Scientist: The target is UPF0102 protein GCM10007359_04920 from Rothia aerolata. Its site combines a strand near the C-terminus with a neighbouring helix.

Target sequence: MPKLVSIALARKGTTVKVDTVFESRQATNHNRSLGAWGENLAVSLLEAQGYRLIERNWRPSAEALAASGRPNPRGEIDAVMLAPEGELVFLEVKTRSSASSGHPLEAIVARKAQKLRQLAYSWLDSPSPVHFTALRIDAVAITGSPQTFCFEHLKAVA

Starting 63-residue minibinder: MPSRWVLRVRVREIDPNRLVFEVEFTDENGNVSKDSLDLPDVTDDEQARAIAEALVEKGFLVA

Structure prediction before any mutation:
């Protein structure tokens, strides 16, 4: 039995019916949606492997940064996920339309992973109900478009 | 060296309402598997979930 409908309906929970934002977005959201598409792909592929999504697009508040005394690392955590083996994973997702820049995407992602470590420490300053065994910094590198893409999941990059 | 896996996808349109997803999966040991996923034409966001579930069903991804 195909499960197409149950996928779409099960956990969206949002205004599944006619979500105006969902429907009105075709033309005006096209330029912004590549990054959002890449993040959704990354989360979906990891969730299928038993990862659980804890947080998306998180950044520390100015109040929390002042209280902790930590430097402002600037930027945000694309996703915080709990791996099936119990590691808390801080995920950077980088999507680009082509590899024409010549830079190895792996190296670009690895450099950003250093900054992600600082963000991870800020995330951990807040109390969390999530139990975990260790921290892990992962990266996802996506090149292309929904019609033709290469997806790489690099575990423990930092 | 960090471990990695790689998924390559190329979508081909068979007819207006039917898409074939040609996939190449390289696991963390470097083993390459190829297959085709026959999925309905859905939005780009729904496509991600459909690909993920199909890859698990075919055993490319392990839950």
């Amino acid at each position: 039995m195909p499960k197409l409908v149950s996928i779409a309906l099960a956990r969206k929970g949002t205004t599944v019916k006619v979500d105006t934002v969902f429907e009105s977005r075709q033309a005006t959201n096209h330029n912004r949606s590549l990054g959002a598409w890449g993040e959704n792909l990354a989360v979906s592929l990891l969730e299928a492997q038993g990862y659980r999504l804890i947080e998306r697009n998180w950044r520390p508040s100015a109040e929390a940064l002042a209280a902790s005394g930590r430097p402002n690392p600037r930027g945000e955590i694309d996703a915080v996920m709990l791996a099936p083996e119990g590691e808390l994973v801080f995920l950077e997702v980088k999507t680009r339309s082509s590899a024409s820049s010549g830079h190895p995407l792996e190296a670009i992602v690895a450099r950003k992973a250093q900054k992600l470590r600082q963000l991870a420490y800020s995330w951990l300053d807040s109390p969390s109900p999530v139990h975990f065994t260790a921290l892990r910094i992962d990266a996802v590198a996506i090149t292309g478009s929904p019609q033709t893409f290469c997806f790489e999941h690099l575990k423990a990059v930092a | 060296m960090p471990s990695r896996w790689v998924l390559r996808v190329r979508v081909r349109e068979i007819d207006p309402n039917r898409l074939v997803f040609e996939v190449e999966f390289t696991d963390e040991n470097g083993n390459v598997s190829k297959d085709s996923l026959d999925l309905p034409d859905v939005t780009d966001d729904e496509q991600a979930r459909a690909i993920a579930e199909a890859l698990v069903e075919k055993g490319f991804l392990v839950a």

How do they meet?

Colleague: The binder's first strand pairs with the target backbone between Q147 and K155, while its helix lies against target L41, S44, L45 and A48. All structures and binding changes here are computed by a model, not measured. From here on, residues are the binder's unless I say target.

Scientist: What happens with L7Q, E28R, E46D and L61F?

Colleague: The modelled interface deteriorates sharply, and no reliable pose emerges. Originally, L7 pairs with the backbone of target F151, E28 forms a salt bridge with target K155, and L61 rests on target Q49. A polar strand residue or repulsion from that lysine could be responsible.

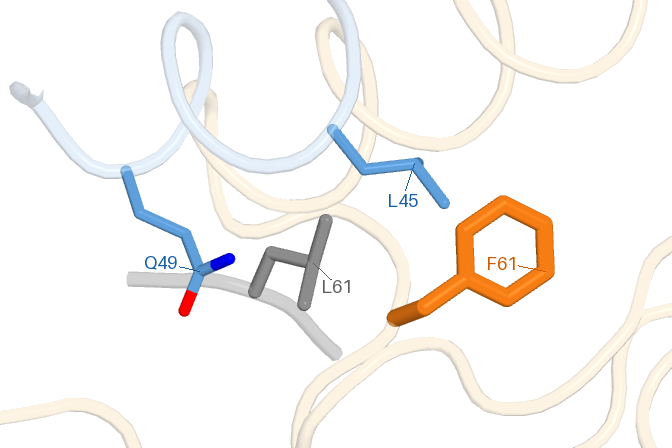
L61F overlaid on the earlier pose, with the old side chain gray, the new one orange, and target L45 and Q49 blue. Only one of the repeated predictions is pictured each time, with dashes for its possible hydrogen bonds; the text goes by what most predictions agree on, which may be fewer bonds.

Scientist: And K34R with A48S?

Colleague: The modelled interface improves, making this the best design so far. Position 34 has no lasting target contact either way, and helix residue S48 meets target L41 as alanine did. The pose shifts, however, bringing L7 against target L45 and F149, and D45 against target N40. That added packing may explain the gain, though neither mutation can take sole credit.

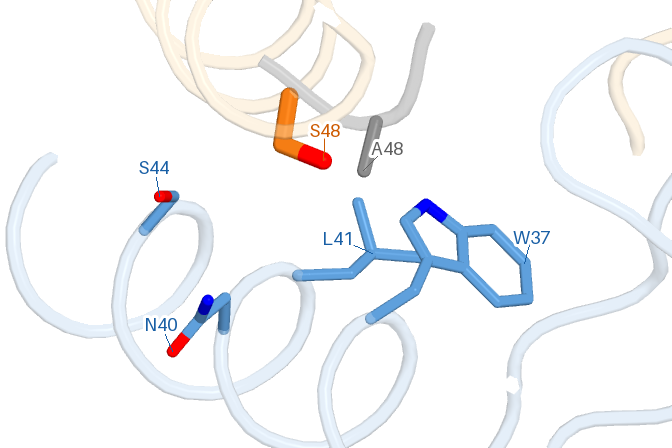
A48S beside target W37, N40, L41 and S44.

Scientist: Building on that, what about R4V, L7F, E28N and D41R?

Colleague: There is a large deterioration in the modelled interface. Positions 4, 28 and 41 lose their salt bridges to target E152, K155 and R11, respectively. F7 keeps its backbone pairing but leaves target L45 and F149 for F151, suggesting that the ring fits differently from leucine.

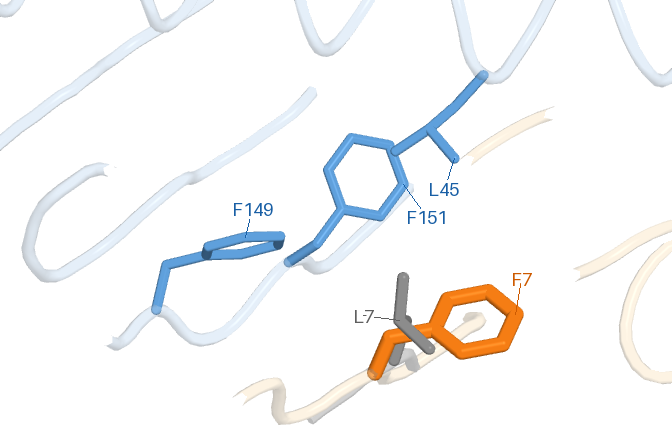
L7F with target L45, F149 and F151.

Scientist: How does the mutant with W5F and D41W fare?

Colleague: Its modelled interface deteriorates greatly. On the first strand, F5 still meets target F151 and H153, but loses tryptophan's contact with target L45 and its side-chain hydrogen bond to target H153. Phenylalanine is smaller and lacks the indole NH. In the loop, W41 trades the salt bridge with target R11 for contact with target F22, so either mutation could contribute.

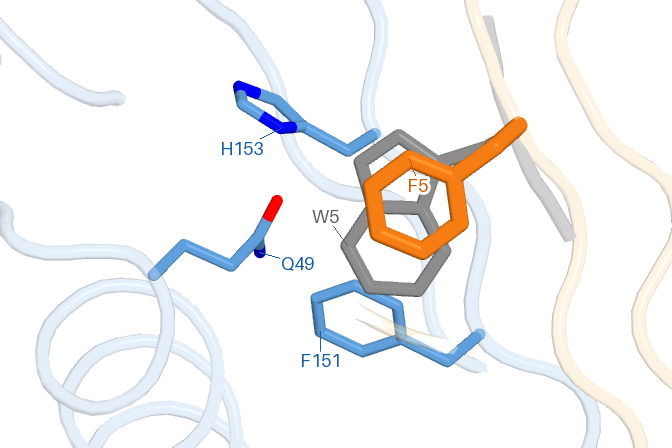
W5F near target Q49, F151 and H153, with the old binder overlaid on the new pose.

Scientist: What do L7E and T43V do?

Colleague: The modelled interface deteriorates severely, leaving no dependable pose. Loop residue T43 had no stable contact, whereas L7 lay against target L45 and F149. Placing a charge among those hydrophobic side chains is the likelier problem.

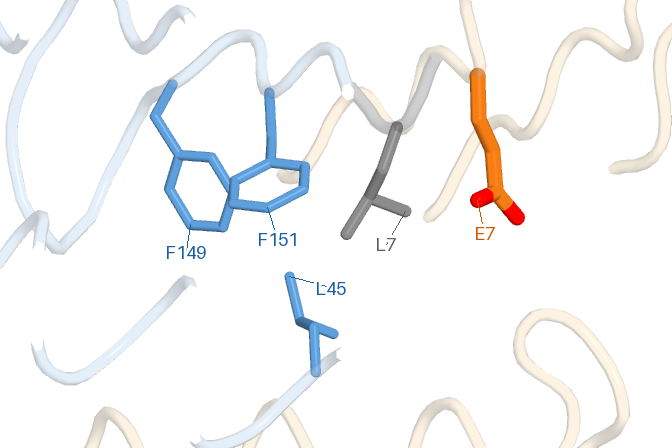
L7E overlaid on the earlier pose near target L45, F149 and F151.

Scientist: And P2I with S48V?

Colleague: This time the modelled interface deteriorates. Positions 2 and 48 keep their respective partners, target V157 and L41, but the pose shifts and the packing that L7 and D45 gained earlier disappears. Branched valine may seat the helix less well than serine.

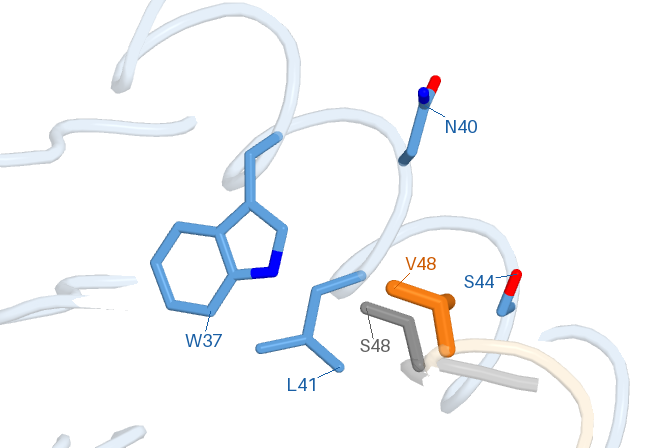
S48V beside target W37, N40, L41 and S44.

Scientist: What about K58A and L61F?

Colleague: The modelled interface holds about level, so neither is kept. Position 58 makes no steady contact. F61 extends its loop's reach from target Q49 to L45 and A48 as well, but losses elsewhere, including L7 against target F149, may offset that. This suggests L61F was not the main trouble in the first mutant.

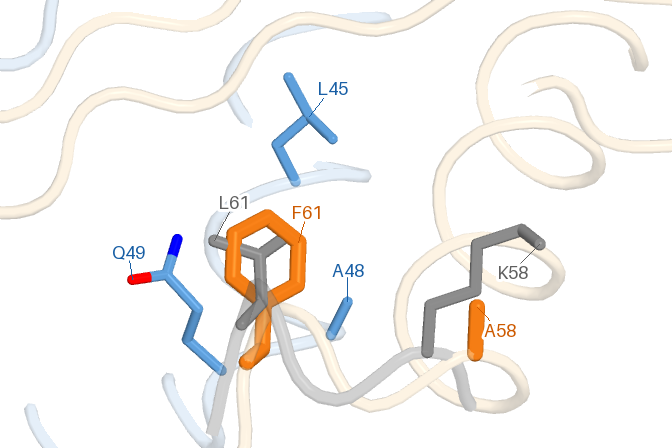
L61F and K58A with target L45, A48 and Q49.

Scientist: Suppose the mutations are E28G and L61E?

Colleague: Then the modelled interface deteriorates markedly. Glycine removes the salt bridge to target K155, and E61 only grazes target Q49, where leucine had packed. Both the missing charge pair and the loss of a hydrophobic side chain are plausible causes.

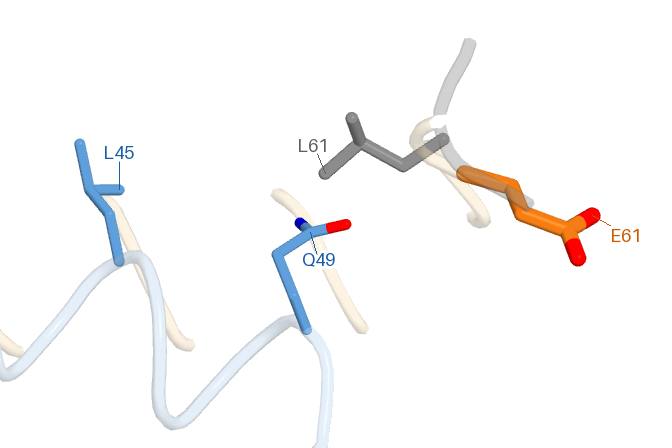
L61E near target L45 and Q49.

Scientist: What comes of V9A, S36E, P40W and A52G?

Colleague: They improve the modelled interface, and all four join the best design so far. A9 retains valine's backbone bond and packing with target F149, while positions 36 and 40 remain without steady contacts. G52 gives up alanine's packing on target S44 and L45, and L55 now meets target L45 as L7 leaves it. Smaller residues may let the helix settle differently, but the contacts do not clearly explain the gain.

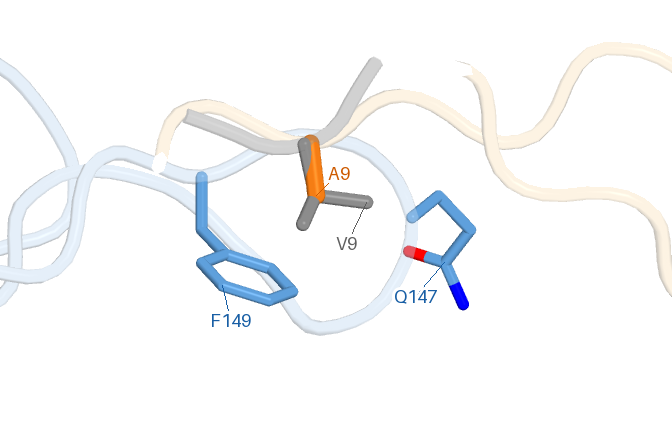
V9A beside target Q147 and F149.

Scientist: From there, what about W5F, L7Q, A9I and R10L?

Colleague: The modelled interface deteriorates steeply. The binder adopts a different pose, with its strand displaced by two residues: Q7 pairs with target H153 instead of F151, and I9 with target F151 instead of F149. L10 moves from target T148 to C150, and F5 makes only glancing contact. Side chains apparently help set the strand's register.

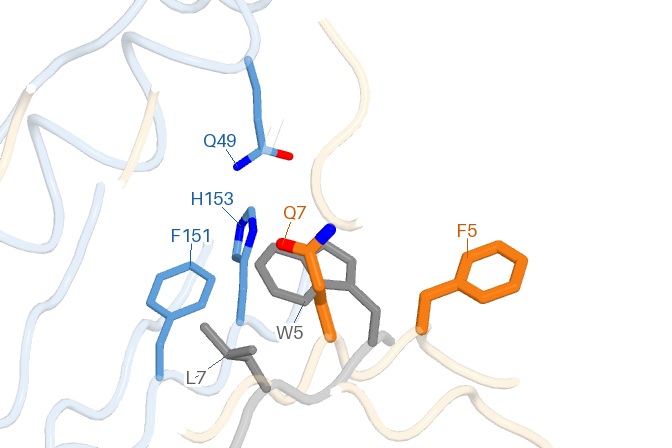
W5F and L7Q near target Q49, F151 and H153, with the old binder overlaid on the new pose.

Scientist: And R4Q, W5A, V11A and F21Y?

Colleague: That mutant's modelled interface deteriorates. Q4 loses the salt bridges to target E106 and E152, and A5 loses tryptophan's packing and hydrogen bonds. A11 keeps its contacts with target Q147, and Y21 adds a hydrogen bond to the backbone of target P146, seemingly too little to compensate.

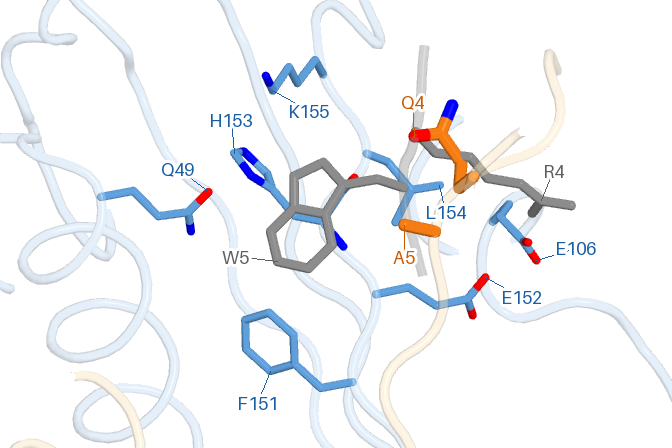
W5A and R4Q with target E106, F151, E152, H153 and L154.

Scientist: How about L7Y with E28D?

Colleague: The modelled interface deteriorates heavily, and the binder cannot be placed with confidence. Tyrosine may be too bulky where leucine met target F149, and the shorter aspartate may reach target K155 less easily.

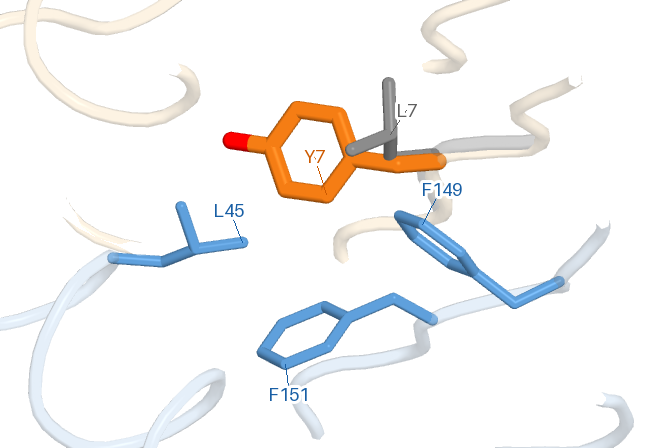
L7Y overlaid on the earlier pose near target L45, F149 and F151.

Scientist: What follows from P16H, N17L, D41E and R49F?

Colleague: The modelled interface is essentially unchanged, and none is carried forward. E41 reaches target R11, where D41 no longer had a steady contact, without evident net benefit. The other three touch the target lightly at most.

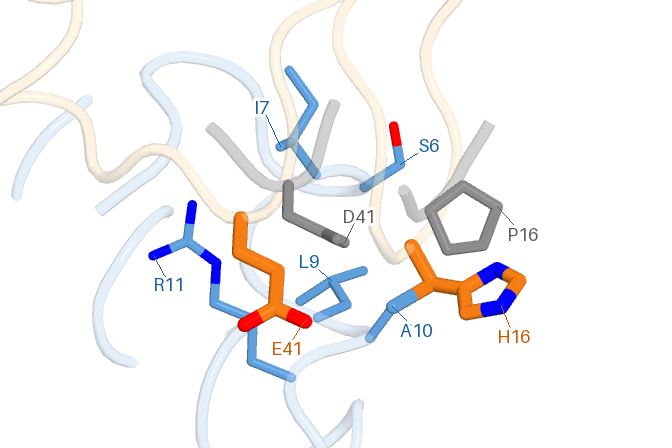
P16H and D41E with target S6, I7, L9, A10 and R11.

Scientist: And A9E with R10S?

Colleague: A major deterioration of the modelled interface follows, with no trustworthy pose. A9 sat against target F149, probably a poor place for a longer, charged side chain. Serine may also forfeit R10's packing on target T148.

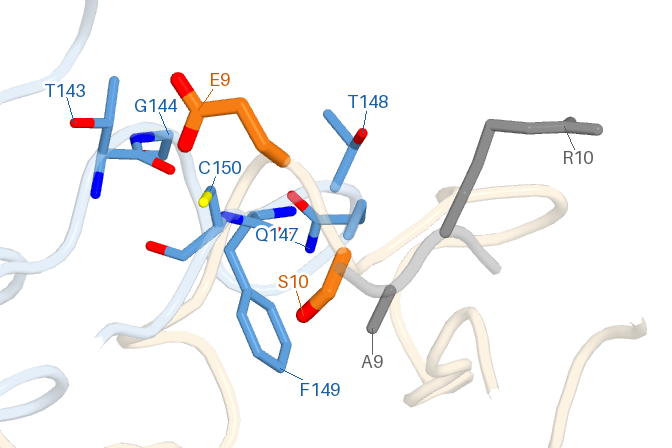
A9E and R10S overlaid on the earlier pose near target Q147, T148, F149 and C150.

Scientist: What about R4K, P16V, N17D and D41S?

Colleague: The modelled interface stays much the same, so the best design so far stands. K4 keeps the salt bridge to target E106 and the packing on target E152 and L154, though the second salt bridge goes. Lysine appears an adequate substitute, and the three loop positions make little contact before or after.

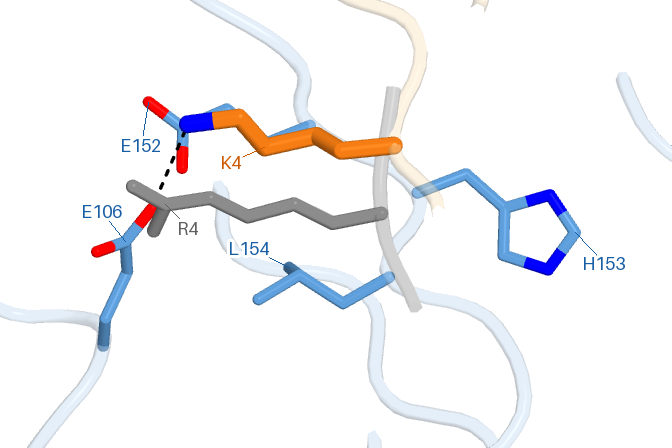
R4K beside target E106, E152, H153 and L154.

Scientist: How do I14V, L19N, L61V and A63T turn out?

Colleague: The modelled interface deteriorates drastically, with no convincing pose. Of these positions, only L61 had packed on the target, at Q49, so the contacts explain little. Asparagine at 19 might disturb the binder's own fold.

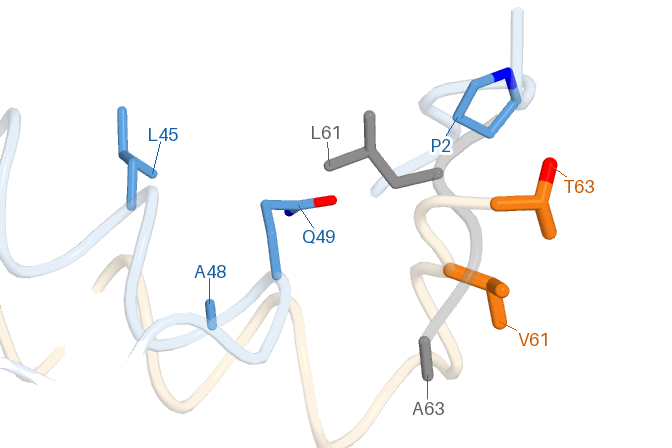
L61V and A63T with target P2, L45, A48 and Q49.

Scientist: And M1E, R4E, A9P and V56K?

Colleague: Together they make the modelled interface deteriorate sharply, and the pose becomes uncertain. E4 would face the acidic target E106 and E152. Proline lacks the backbone NH used in strand pairing, here with target F149, and K56 puts a charge where valine met target A48. Any of these could contribute.

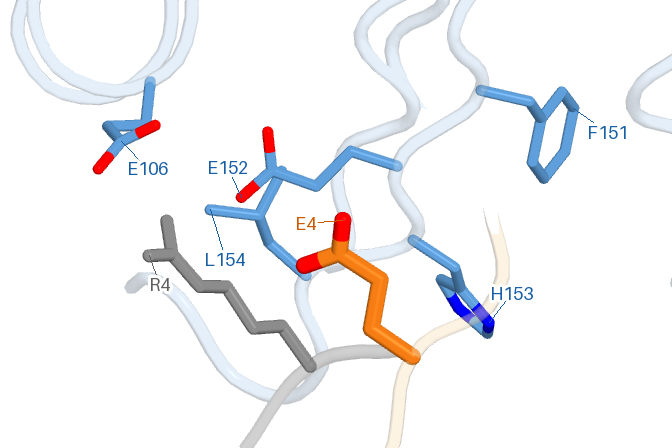
R4E overlaid on the earlier pose near target E106, E152 and L154.

Scientist: Which design is best overall?

Colleague: The one carrying K34R and A48S plus V9A, S36E, P40W and A52G. Its modelled interface improves greatly on the start and is confidently predicted.

Final sequence: MPSRWVLRARVREIDPNRLVFEVEFTDENGNVSRDELDLWDVTDDEQSRAIGEALVEKGFLVA

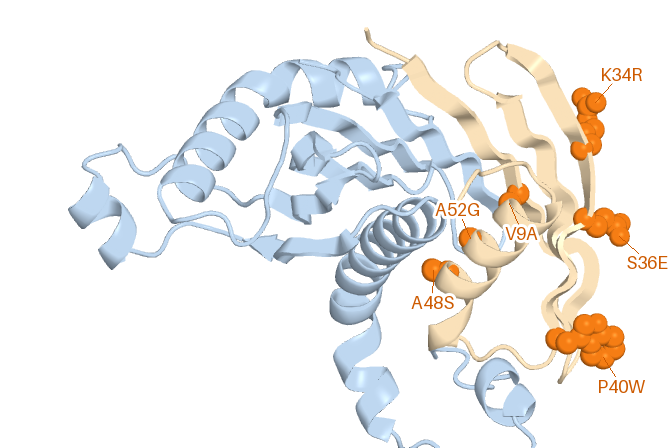
The whole final complex, with the target pale blue, the binder pale orange and side chains that differ from the start as orange spheres.

Scientist: So what does this target want from a binder?

Colleague: The predictions favor a strand whose positions 3, 5, 7, 9 and 11 pair with target K155, H153, F151, F149 and Q147. Along it, they favor a positive residue at 4 for target E106 and E152, tryptophan at 5, leucine at 7 and a small nonpolar residue at 9. Nearby, they favor glutamate at 28 for target K155, small helix residues at 48 and 52, and hydrophobic ones at 55, 56 and 61 against target L45, A48 and Q49.

They disfavor mutants with polar or aromatic residues at 7, smaller residues at 5, glutamate or proline at 9, or lost charges at 4 and 28. Since every mutant combines several mutations, these single-position preferences remain inferences.